The site on this DinB-like domain-containing protein asks a binder to handle several kinds of chemistry at once. Aromatic rings offer surface to cover, but they sit among histidines and charged side chains that need polar partners once water is pushed aside. The binder here is a nanobody of 118 residues. None of these designs has been made or assayed, so every structure and every effect on binding is a prediction.

The target sequence is: MNLVHAPFYQGYVDLVKGDLEEELKHQISEISVLINNIPEEKWNNRYEKGKWSVAQVMQHCIDTERIMAFRALSLARGESAALPGFSENDYAAASEYSRQDKAKMAEEFYHLRKSHLSLFQSMPEKILKKEGEADGHAISISSLWYIIAGHWKHHQKVLKERYF

The starting nanobody is: EVQLLESGGGEVQPGGSLRLSCAASGFTFSSYDMHWYRQAPGKQREWVSTINKDGKIYYAESVKGRFTISRDNAKNTLYLQMSSLRAEDTAVYYCARPDEDFPDIPVWGQGTLVTVKP

A model of the two together, with the target as the first chain:
């Protein structure tokens, strides 16, 4: 599938090796298990000064998925206006109130991904090829779904390698 | 310590040109993709251009044909040549290096202000 995205997303897109739909489905259980298995004593750990905590990384992944899926929805529905970017650091800082409960975050992810999977499945190839502009760059709906899957894969790797 | 120091900003008339520089230190410059971003007053920071470590170049649609990114690995310097400047190009311009773990959150310079007069 031809993908249109800014170069800084290539690393995420490249991590999705198999079928995109199957990866999105597989991640439901994989990520839910990951979140639930993070020890409570590690939930607020950082591997280095100035880096995010485990909780912040998880919230960042959830926030990013919501934003990318909103972009996919907007473009699929014919939105022609350029879509805004967001500040990852500002979101991580502002979300402190919402990430204190690991079990609630796992529940949120489960429902979020189930909903997004339904949205993805509603989009035929003709729609997935549609392009728009977000955060100052061209992007296709197909790329947004690849980025969701790859971004989660990337941060799962970071958690395993740097935090655990 | 990683440092990114932008310079070359200033005031310019519409249609004018400016060349921005970013002096990099504290890391192996030639080993990293490098980015320019900008932030207009009251707006979110947005990506402008990228030059990869292998020399591959990318631009945001809003600047294609008007801006040219380049790098000099011997001088550890990133450049942005801006031409045909418009009012909407007014912003603080930032040099950025990707973070290895969180590429979405690059290491930033302090920025240099570009003002295109009305």
């Amino acid at each position: 599938m031809n993908l249109v995205h800014a170069p800084f997303y290539q690393g995420y897109v490249d991590l999705v090796k198999g079928d995109l739909e199957e990866e999105l489905k597989h991640q439901i259980s994989e990520i839910s298990v990951l979140i639930n298995n993070i020890p409570e004593e590690k939930w607020n750990n950082r591997y280095e000064k100035g880096k995010w905590s485990v909780a912040q990384v998880m919230q960042h992944c959830i926030d990013t998925e919501r934003i990318m899926a909103f972009r996919a929805l907007s473009l699929a529905r014919g939105e022609s206006a350029a879509l805004p970017g967001f500040s990852e650091n500002d979101y991580a800082a502002a979300s402190e109130y919402s990430r204190q409960d690991k079990a609630k975050m796992a529940e949120e992810f489960y429902h979020l991904r189930k909903s997004h999977l339904s949205l993805f499945q509603s989009m035929p190839e003709k729609i997935l090829k549609k392009e728009g502009e977000a955060d100052g760059h061209a992007i296709s709906i197909s790329s947004l779904w690849y980025i969701i899957a790859g971004h989660w894969k990337h941060h799962q790797k970071v958690l395993k390698e740097r935090y655990f | 310590e990683v440092q990114l120091l932008e310079s070359g900003g200033g005031e310019v008339q519409p249609g004018g040109s400016l060349r921005l520089s970013c002096a990099a230190s504290g890391f192996t410059f030639s080993s990293y993709d490098m980015h320019w971003y900008r932030q207009a007053p009251g707006k979110q920071r947005e990506w402008v251009s990228t030059i990869n470590k292998d020399g591959k170049i990318y631009y945001a649609e809003s600047v294609k044909g008007r801006f040219t990114i380049s790098r000099d690995n011997a001088k550890n310097t990133l450049y942005l040549q801006m031409s045909s400047l418009r009012a909407e190009d007014t912003a603080v311009y930032y040099c950025a290096r990707p973070d290895e773990d969180f590429p979405d959150i690059p290491v930033w310079g302090q920025g240099t202000l570009v003002t295109v007069k009305p």

I number each chain sequentially, without an antibody scheme. At the start, CDR3 makes most of the contacts, through Asp99 and the stretch from Asp101 to Ile105. The nanobody's Trp47, Thr50 and Tyr58 gather around target Pro7, and its framework Gln44 hydrogen-bonds to the backbone of target Gly85 and Phe86. Every change is made in the nanobody, and each variant is compared with the parent sequence, meaning the best design so far.

The first variant combines Ile57→Thr in CDR2 with Phe102→Tyr in CDR3. Ile57 has no lasting contact, while Phe102 nestles among target Tyr47, Trp52, Val57, His155 and Tyr163. What the pair does, basically, is reduce predicted binding. Tyr102 hydrogen-bonds to target Tyr163 and the Trp52 backbone but leaves Tyr47 and Val57, and the new threonine stays out of contact. The hydroxyl may pull the ring from its hydrophobic seat, though the two changes aren't separated.

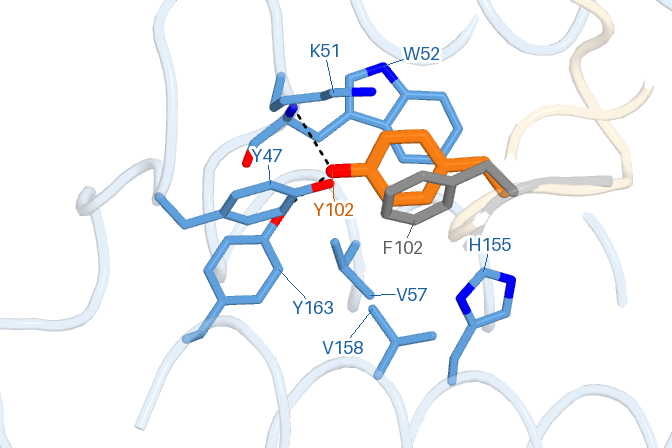
Phe102→Tyr near target Tyr47, Trp52, Val57 and Tyr163, with the old side chain gray, the new one orange and target residues blue. Throughout, dashed lines are the polar contacts of just the one model drawn; the description keeps to bonds found in a majority of the models.

Next come Asp101→Glu and Ile105→His. Asp101 hydrogen-bonds to target Tyr47, forms a salt bridge with Arg162 and reaches His154 through its own backbone; Ile105 rests on target Trp52. Here's my read: a large predicted loss in affinity. The nanobody no longer has a reliable placement, so I can only suggest that a longer acid, a more polar neighbor for the tryptophan, or both, fit poorly.

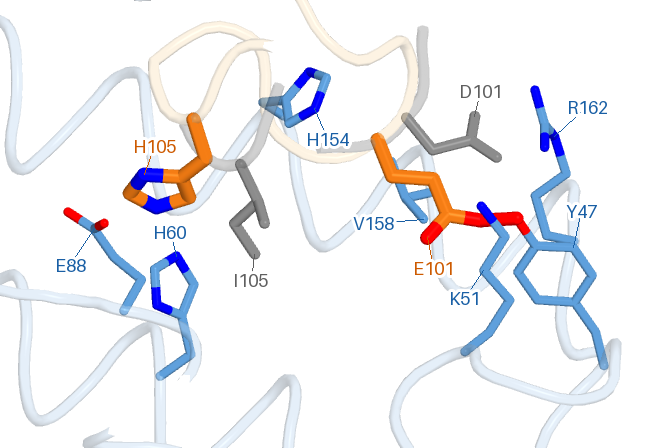
Asp101→Glu and Ile105→His, with target Tyr47, His60, Glu88 and Arg162.

Asp99→Phe with Ile105→Leu replaces the acid paired with target Lys51 and reshapes the side chain on target Trp52. Note on this pair: modelled binding falls sharply. The resulting complex is too uncertain to read contacts from. Leucine looks conservative, but I can't clear it when a salt bridge is removed in the same step.

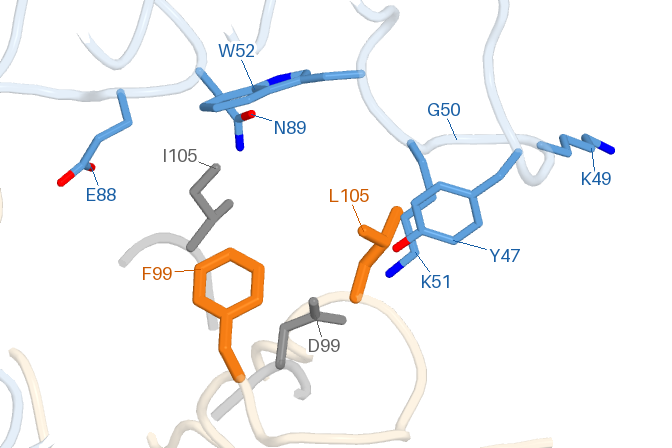
Asp99→Phe and Ile105→Leu, laid onto the parent's pose beside target Lys51, Trp52 and Glu88.

Glu100→Tyr and Asp101→Thr alter adjacent acids, the first only grazing target His154, the second holding target Tyr47 and Arg162. What they do is cut predicted binding severely. No dependable binding mode emerges. Threonine cannot form the salt bridge, which is a plausible cause, although the bulky tyrosine could also interfere.

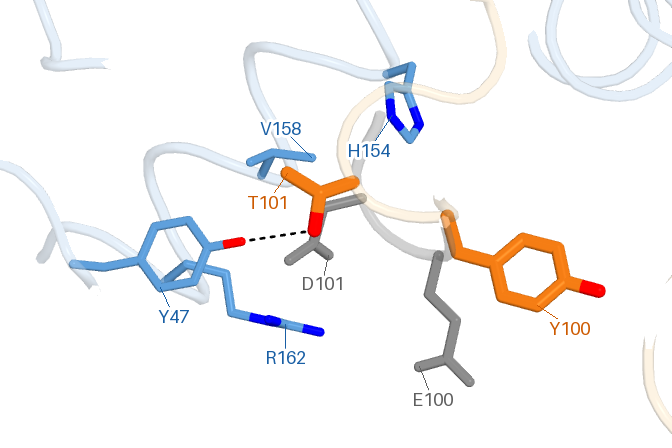
Glu100→Tyr and Asp101→Thr, with target Tyr47, His154, Val158 and Arg162.

Tyr58→Trp enlarges the CDR2 ring on target Pro7, and Asp99→Gln neutralizes the partner of target Lys51. My read here is an expected loss in affinity. Trp58 still lies on the proline, but Gln99 hardly reaches the lysine. Other contacts shift too, with Asp104 losing its hydrogen bond to target His60. The missing charge may let CDR3 settle differently.

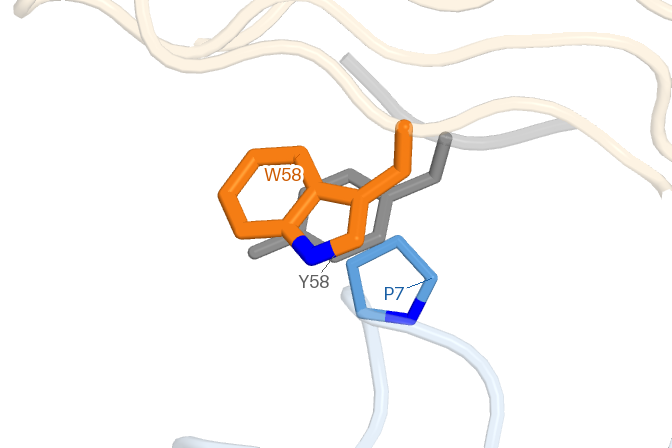
Tyr58→Trp beside target Pro7.

Tyr58→Trp is then paired with Pro103→Trp, at positions that touch target Pro7 and His154 respectively. Note on this combination: predicted binding goes up, and both changes enter the parent sequence. Trp58 stays on the proline, while Trp103 spreads over target Gly11 and Tyr12 as well as His154. Gln44 gives up its bond to target Gly85. A glycine leaves room on a helix face for a broad ring, so the added coverage is a reasonable explanation, but this variant cannot divide the credit.

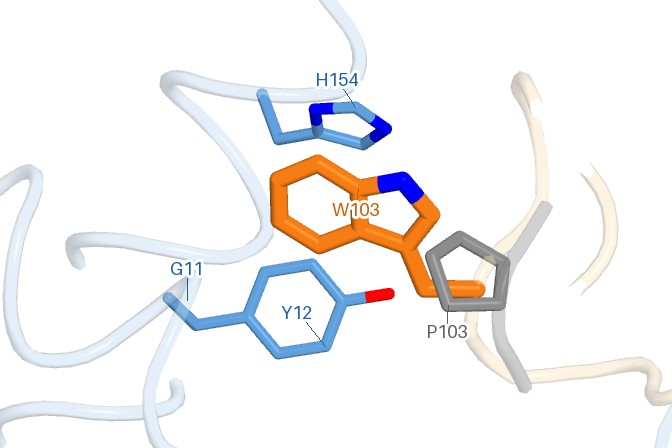
Pro103→Trp, with target Gly11, Tyr12 and His154.

Trp58→Tyr restores the smaller ring on target Pro7, while Asp104→Asn alters an acid that hydrogen-bonds to target Tyr12, His60 and His151. What this does is lower computed binding. Tyr58 keeps the proline contact. Asn104 bonds to target Tyr12 and Glu88 but abandons the histidines, which suggests that they prefer a carboxylate. The change at 58 may contribute as well.

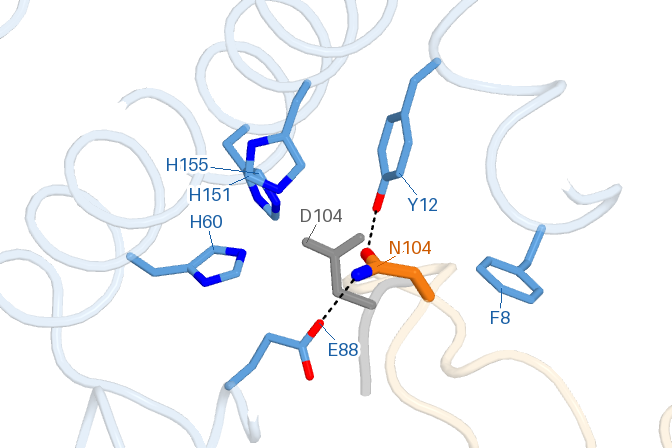
Asp104→Asn among target Tyr12, His60, Glu88 and His151.

Trp103→Thr, on its own, replaces the ring lying across target Gly11, Tyr12 and His154. I read this one as a large loss in predicted affinity. Threonine hydrogen-bonds to Tyr12 but retains none of the packing. Apparently a small polar contact cannot make up for the surface that the indole covers.

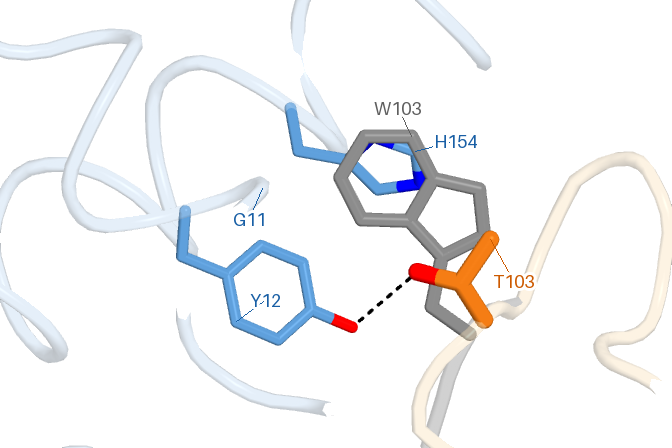
Trp103→Thr, with target Gly11, Tyr12 and His154.

Trp103→Gly with Ile105→Ser shrinks that same ring position and the residue on target Trp52. Note on these two: expected binding drops steeply. The nanobody cannot be placed with any confidence. Both changes remove nonpolar surface, and glycine may also loosen the loop.

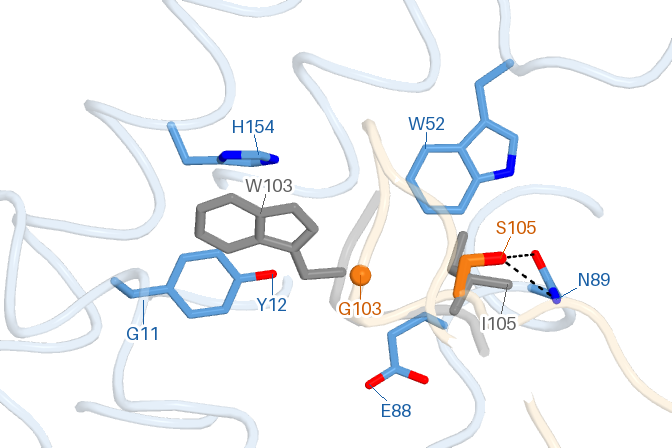
Trp103→Gly and Ile105→Ser, with target Gly11, Tyr12, Trp52 and His154.

Asp104→Glu adds a methylene to the acid that bonds to target Tyr12, His60 and His151. What it does, basically, is boost predicted binding, so Glu104 joins the parent sequence. It keeps those hydrogen bonds and picks up packing against target Tyr9, despite the like charge of target Glu88 nearby. Along the loop, Glu100 gains salt bridges to target Lys51 and Arg162. The extra reach may let the carboxylate meet the histidines while the rest of CDR3 sits more comfortably.

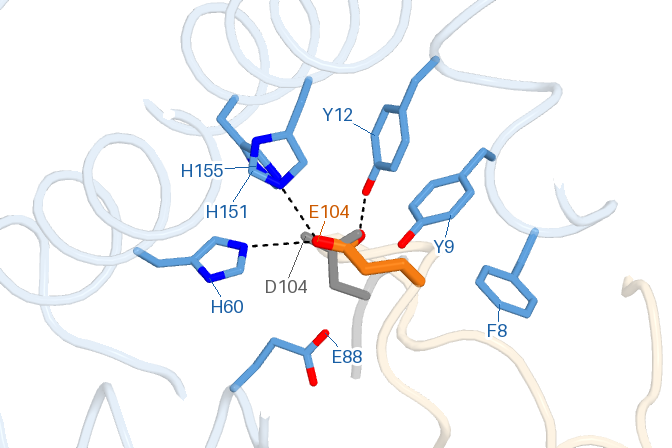
Asp104→Glu among target Tyr9, Tyr12, His60, Glu88 and His151.

Trp58→His and Ile105→Asn change the ring on target Pro7 and the side chain now lying against target Trp52 and Glu88. Here's my read: a major loss in modelled affinity. His58 still touches the proline, but Asn105 trades its packing for a hydrogen bond to target Asn89, and Glu100 loses its salt bridges. Leaving the target tryptophan probably costs something, as may the smaller ring at 58.

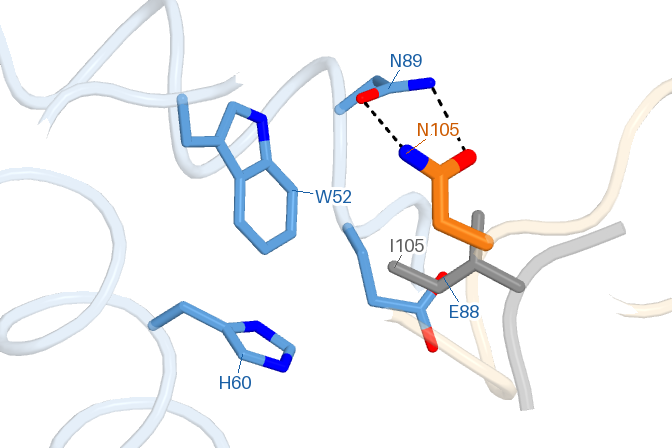
Ile105→Asn, with target Trp52, His60, Glu88 and Asn89.

Phe102→Met comes together with Glu104→Gln. In this parent, Phe102 contacts target Trp52, Val57, His60 and His155, while Glu104 bonds to target Tyr12, His60 and His151. Note on this variant: predicted binding goes down. Methionine retains only Trp52 and His155, and Ile105 slips off Trp52. Gln104 exchanges the histidines for target Glu88, just as asparagine did. An amide can donate a hydrogen bond to that acid, which may draw it away, but poorer filling at 102 could matter as much.

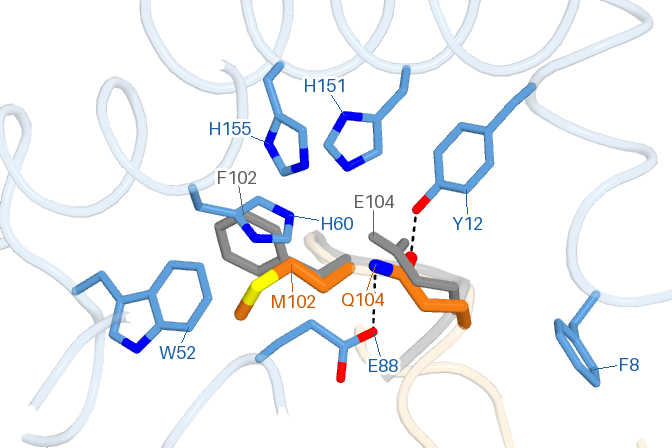
Phe102→Met and Glu104→Gln, with target Tyr12, Trp52, His60, Glu88 and His155.

Trp103→Ser acts alone on the residue that covers target Gly11, Tyr12 and His154 and now also bonds to Tyr12 through its backbone. What it does is greatly weaken computed binding. Serine manages only a hydrogen bond to Tyr12, and its neighbors suffer too, as Phe102 leaves target His60 and Glu104 leaves target Tyr9. As with threonine, the likely problem is lost coverage.

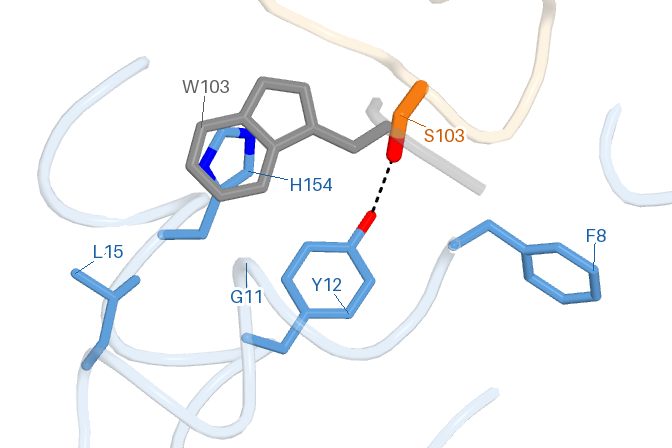
Trp103→Ser near target Gly11, Tyr12, Leu15 and His154.

Glu100→Asp shortens the acid bridging target Lys51 and Arg162, and Pro106→Phe replaces a CDR3 residue with no persistent target contact. My read is a predicted gain in affinity, and both changes pass into the parent sequence. Asp100 loses the salt bridges and merely brushes Arg162. Phe106 settles against target Phe8, and Glu104 moves its packing from target Tyr9 to Phe8. New aromatic contact may outweigh those ion pairs, though neither change is tested alone.

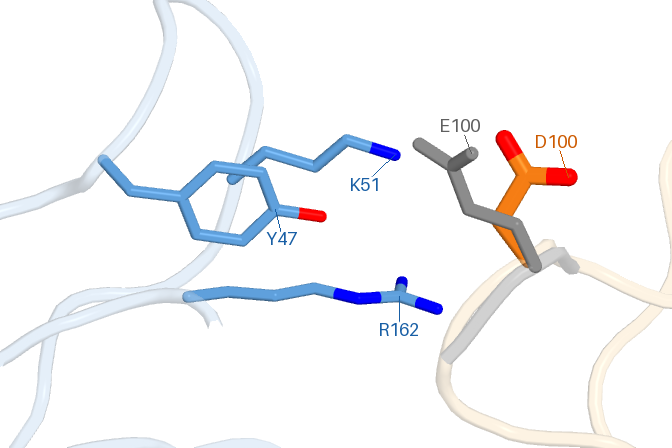
Glu100→Asp, with target Tyr47, Lys51 and Arg162.

Trp58→Tyr now appears by itself, changing only the ring on target Pro7. Note on this reversion: modelled binding goes down. Tyrosine still lies against the proline, so the contacts don't explain the difference. The comparison does isolate a preference for tryptophan, perhaps for its broader face.

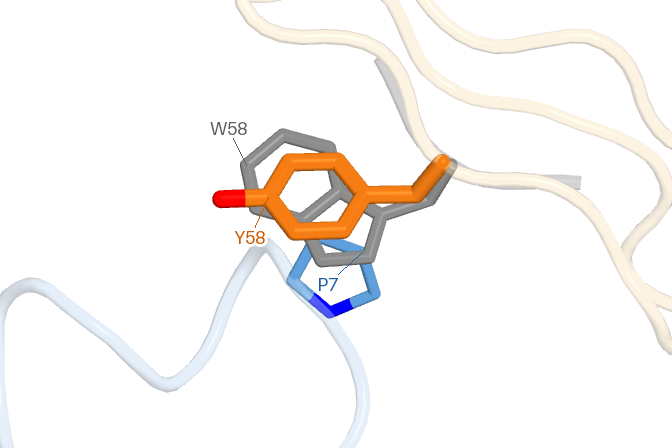
Trp58→Tyr beside target Pro7.

Thr50→Asn alters another CDR2 neighbor of target Pro7, while Asp101→Ser replaces the acid engaging target Tyr47, Val158 and Arg162. What the two do is reduce expected binding drastically. There is no trustworthy arrangement to inspect. Every replacement of Asp101 has gone this way, which hints that it anchors the loop, but each has had a companion change.

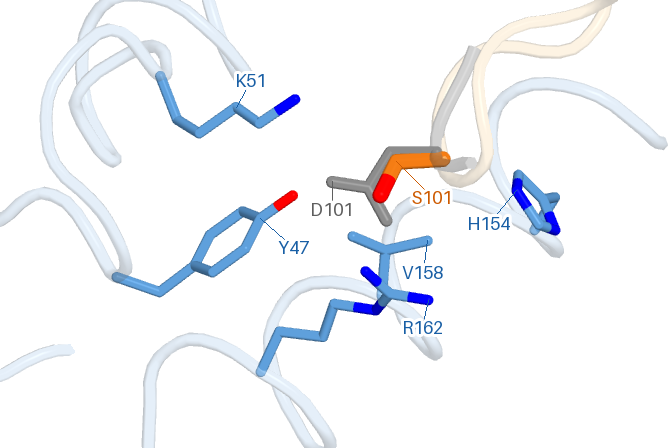
Asp101→Ser, with target Tyr47, His154, Val158 and Arg162.

Glu104→Thr puts a short, neutral side chain where the acid bonds to target Tyr12, His60 and His151. Here's my read: a large loss in computed affinity. Threonine touches target Phe8 and Tyr9 and bonds to Glu88, but the original hydrogen bonds are gone. Asp101 also stops packing against target Tyr47, and Phe102 against His60. Threonine seems to lack both the reach and the charge for this position.

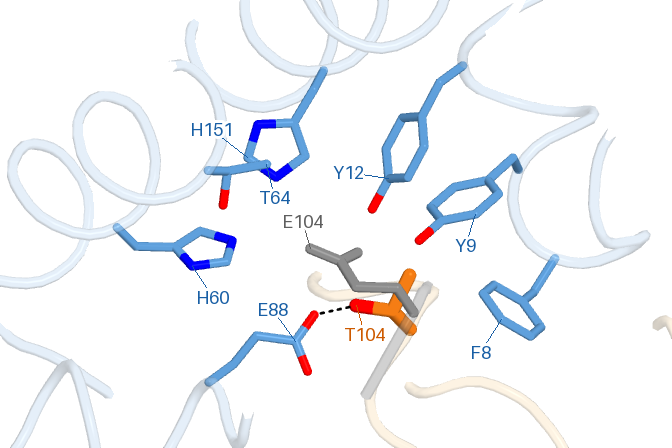
Glu104→Thr among target Phe8, Tyr9, Tyr12, His60, Glu88 and His151.

Asp99→Tyr and Trp103→Thr change an acid that now only skims target Lys51 and the ring over target Gly11, Tyr12 and His154. Note on the pair: predicted binding falls a long way. The docking is too uncertain to assign contacts. Threonine at 103 was already very costly alone, so this says little about tyrosine at 99.

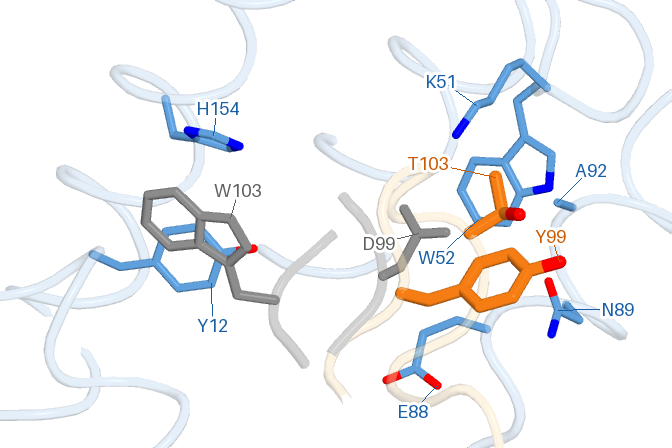
Asp99→Tyr and Trp103→Thr, laid onto the parent's pose near target Tyr12, Lys51, Trp52 and His154.

The best design overall carries Tyr58→Trp, Glu100→Asp, Pro103→Trp, Asp104→Glu and Pro106→Phe. It is predicted to bind far better than the starting nanobody, with a confidently modelled interface.

Its sequence is: EVQLLESGGGEVQPGGSLRLSCAASGFTFSSYDMHWYRQAPGKQREWVSTINKDGKIWYAESVKGRFTISRDNAKNTLYLQMSSLRAEDTAVYYCARPDDDFWEIFVWGQGTLVTVKP

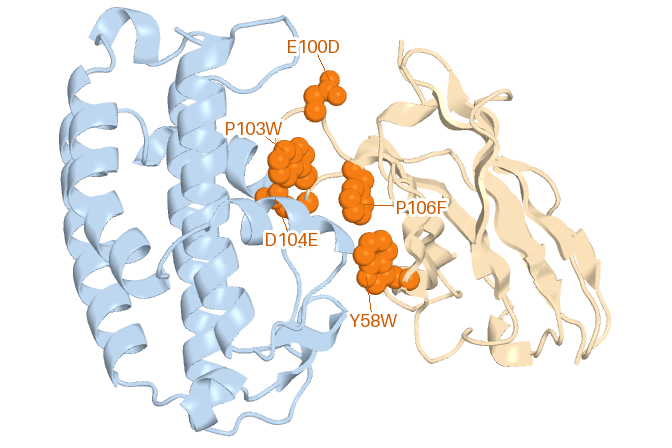
The final complex, with the target pale blue, the nanobody pale orange and side chains that differ from the start as orange spheres.

What the predictions favor against this target is a CDR3 that interleaves well-placed acids with large nonpolar side chains. The clearest evidence, from single changes, supports tryptophan at 103 to cover target Gly11, Tyr12 and His154, and glutamate at 104 to reach target Tyr12, His60 and His151. In CDR2, it supports tryptophan over tyrosine at 58, against target Pro7.

Paired changes argue, less directly, for aspartate at 101 facing target Tyr47 and Arg162, phenylalanine at 102 and isoleucine at 105 around target Trp52, and phenylalanine at 106 on target Phe8. Salt bridges from position 100 appear dispensable, at least alongside Phe106. The things to avoid are small polar residues at 103 or 105, replacing Asp101, and neutralizing 104, however tempting the nearby target Glu88 makes that look. In these models, a new hydrogen bond repeatedly fails to pay for lost packing or lost bonds to the histidines.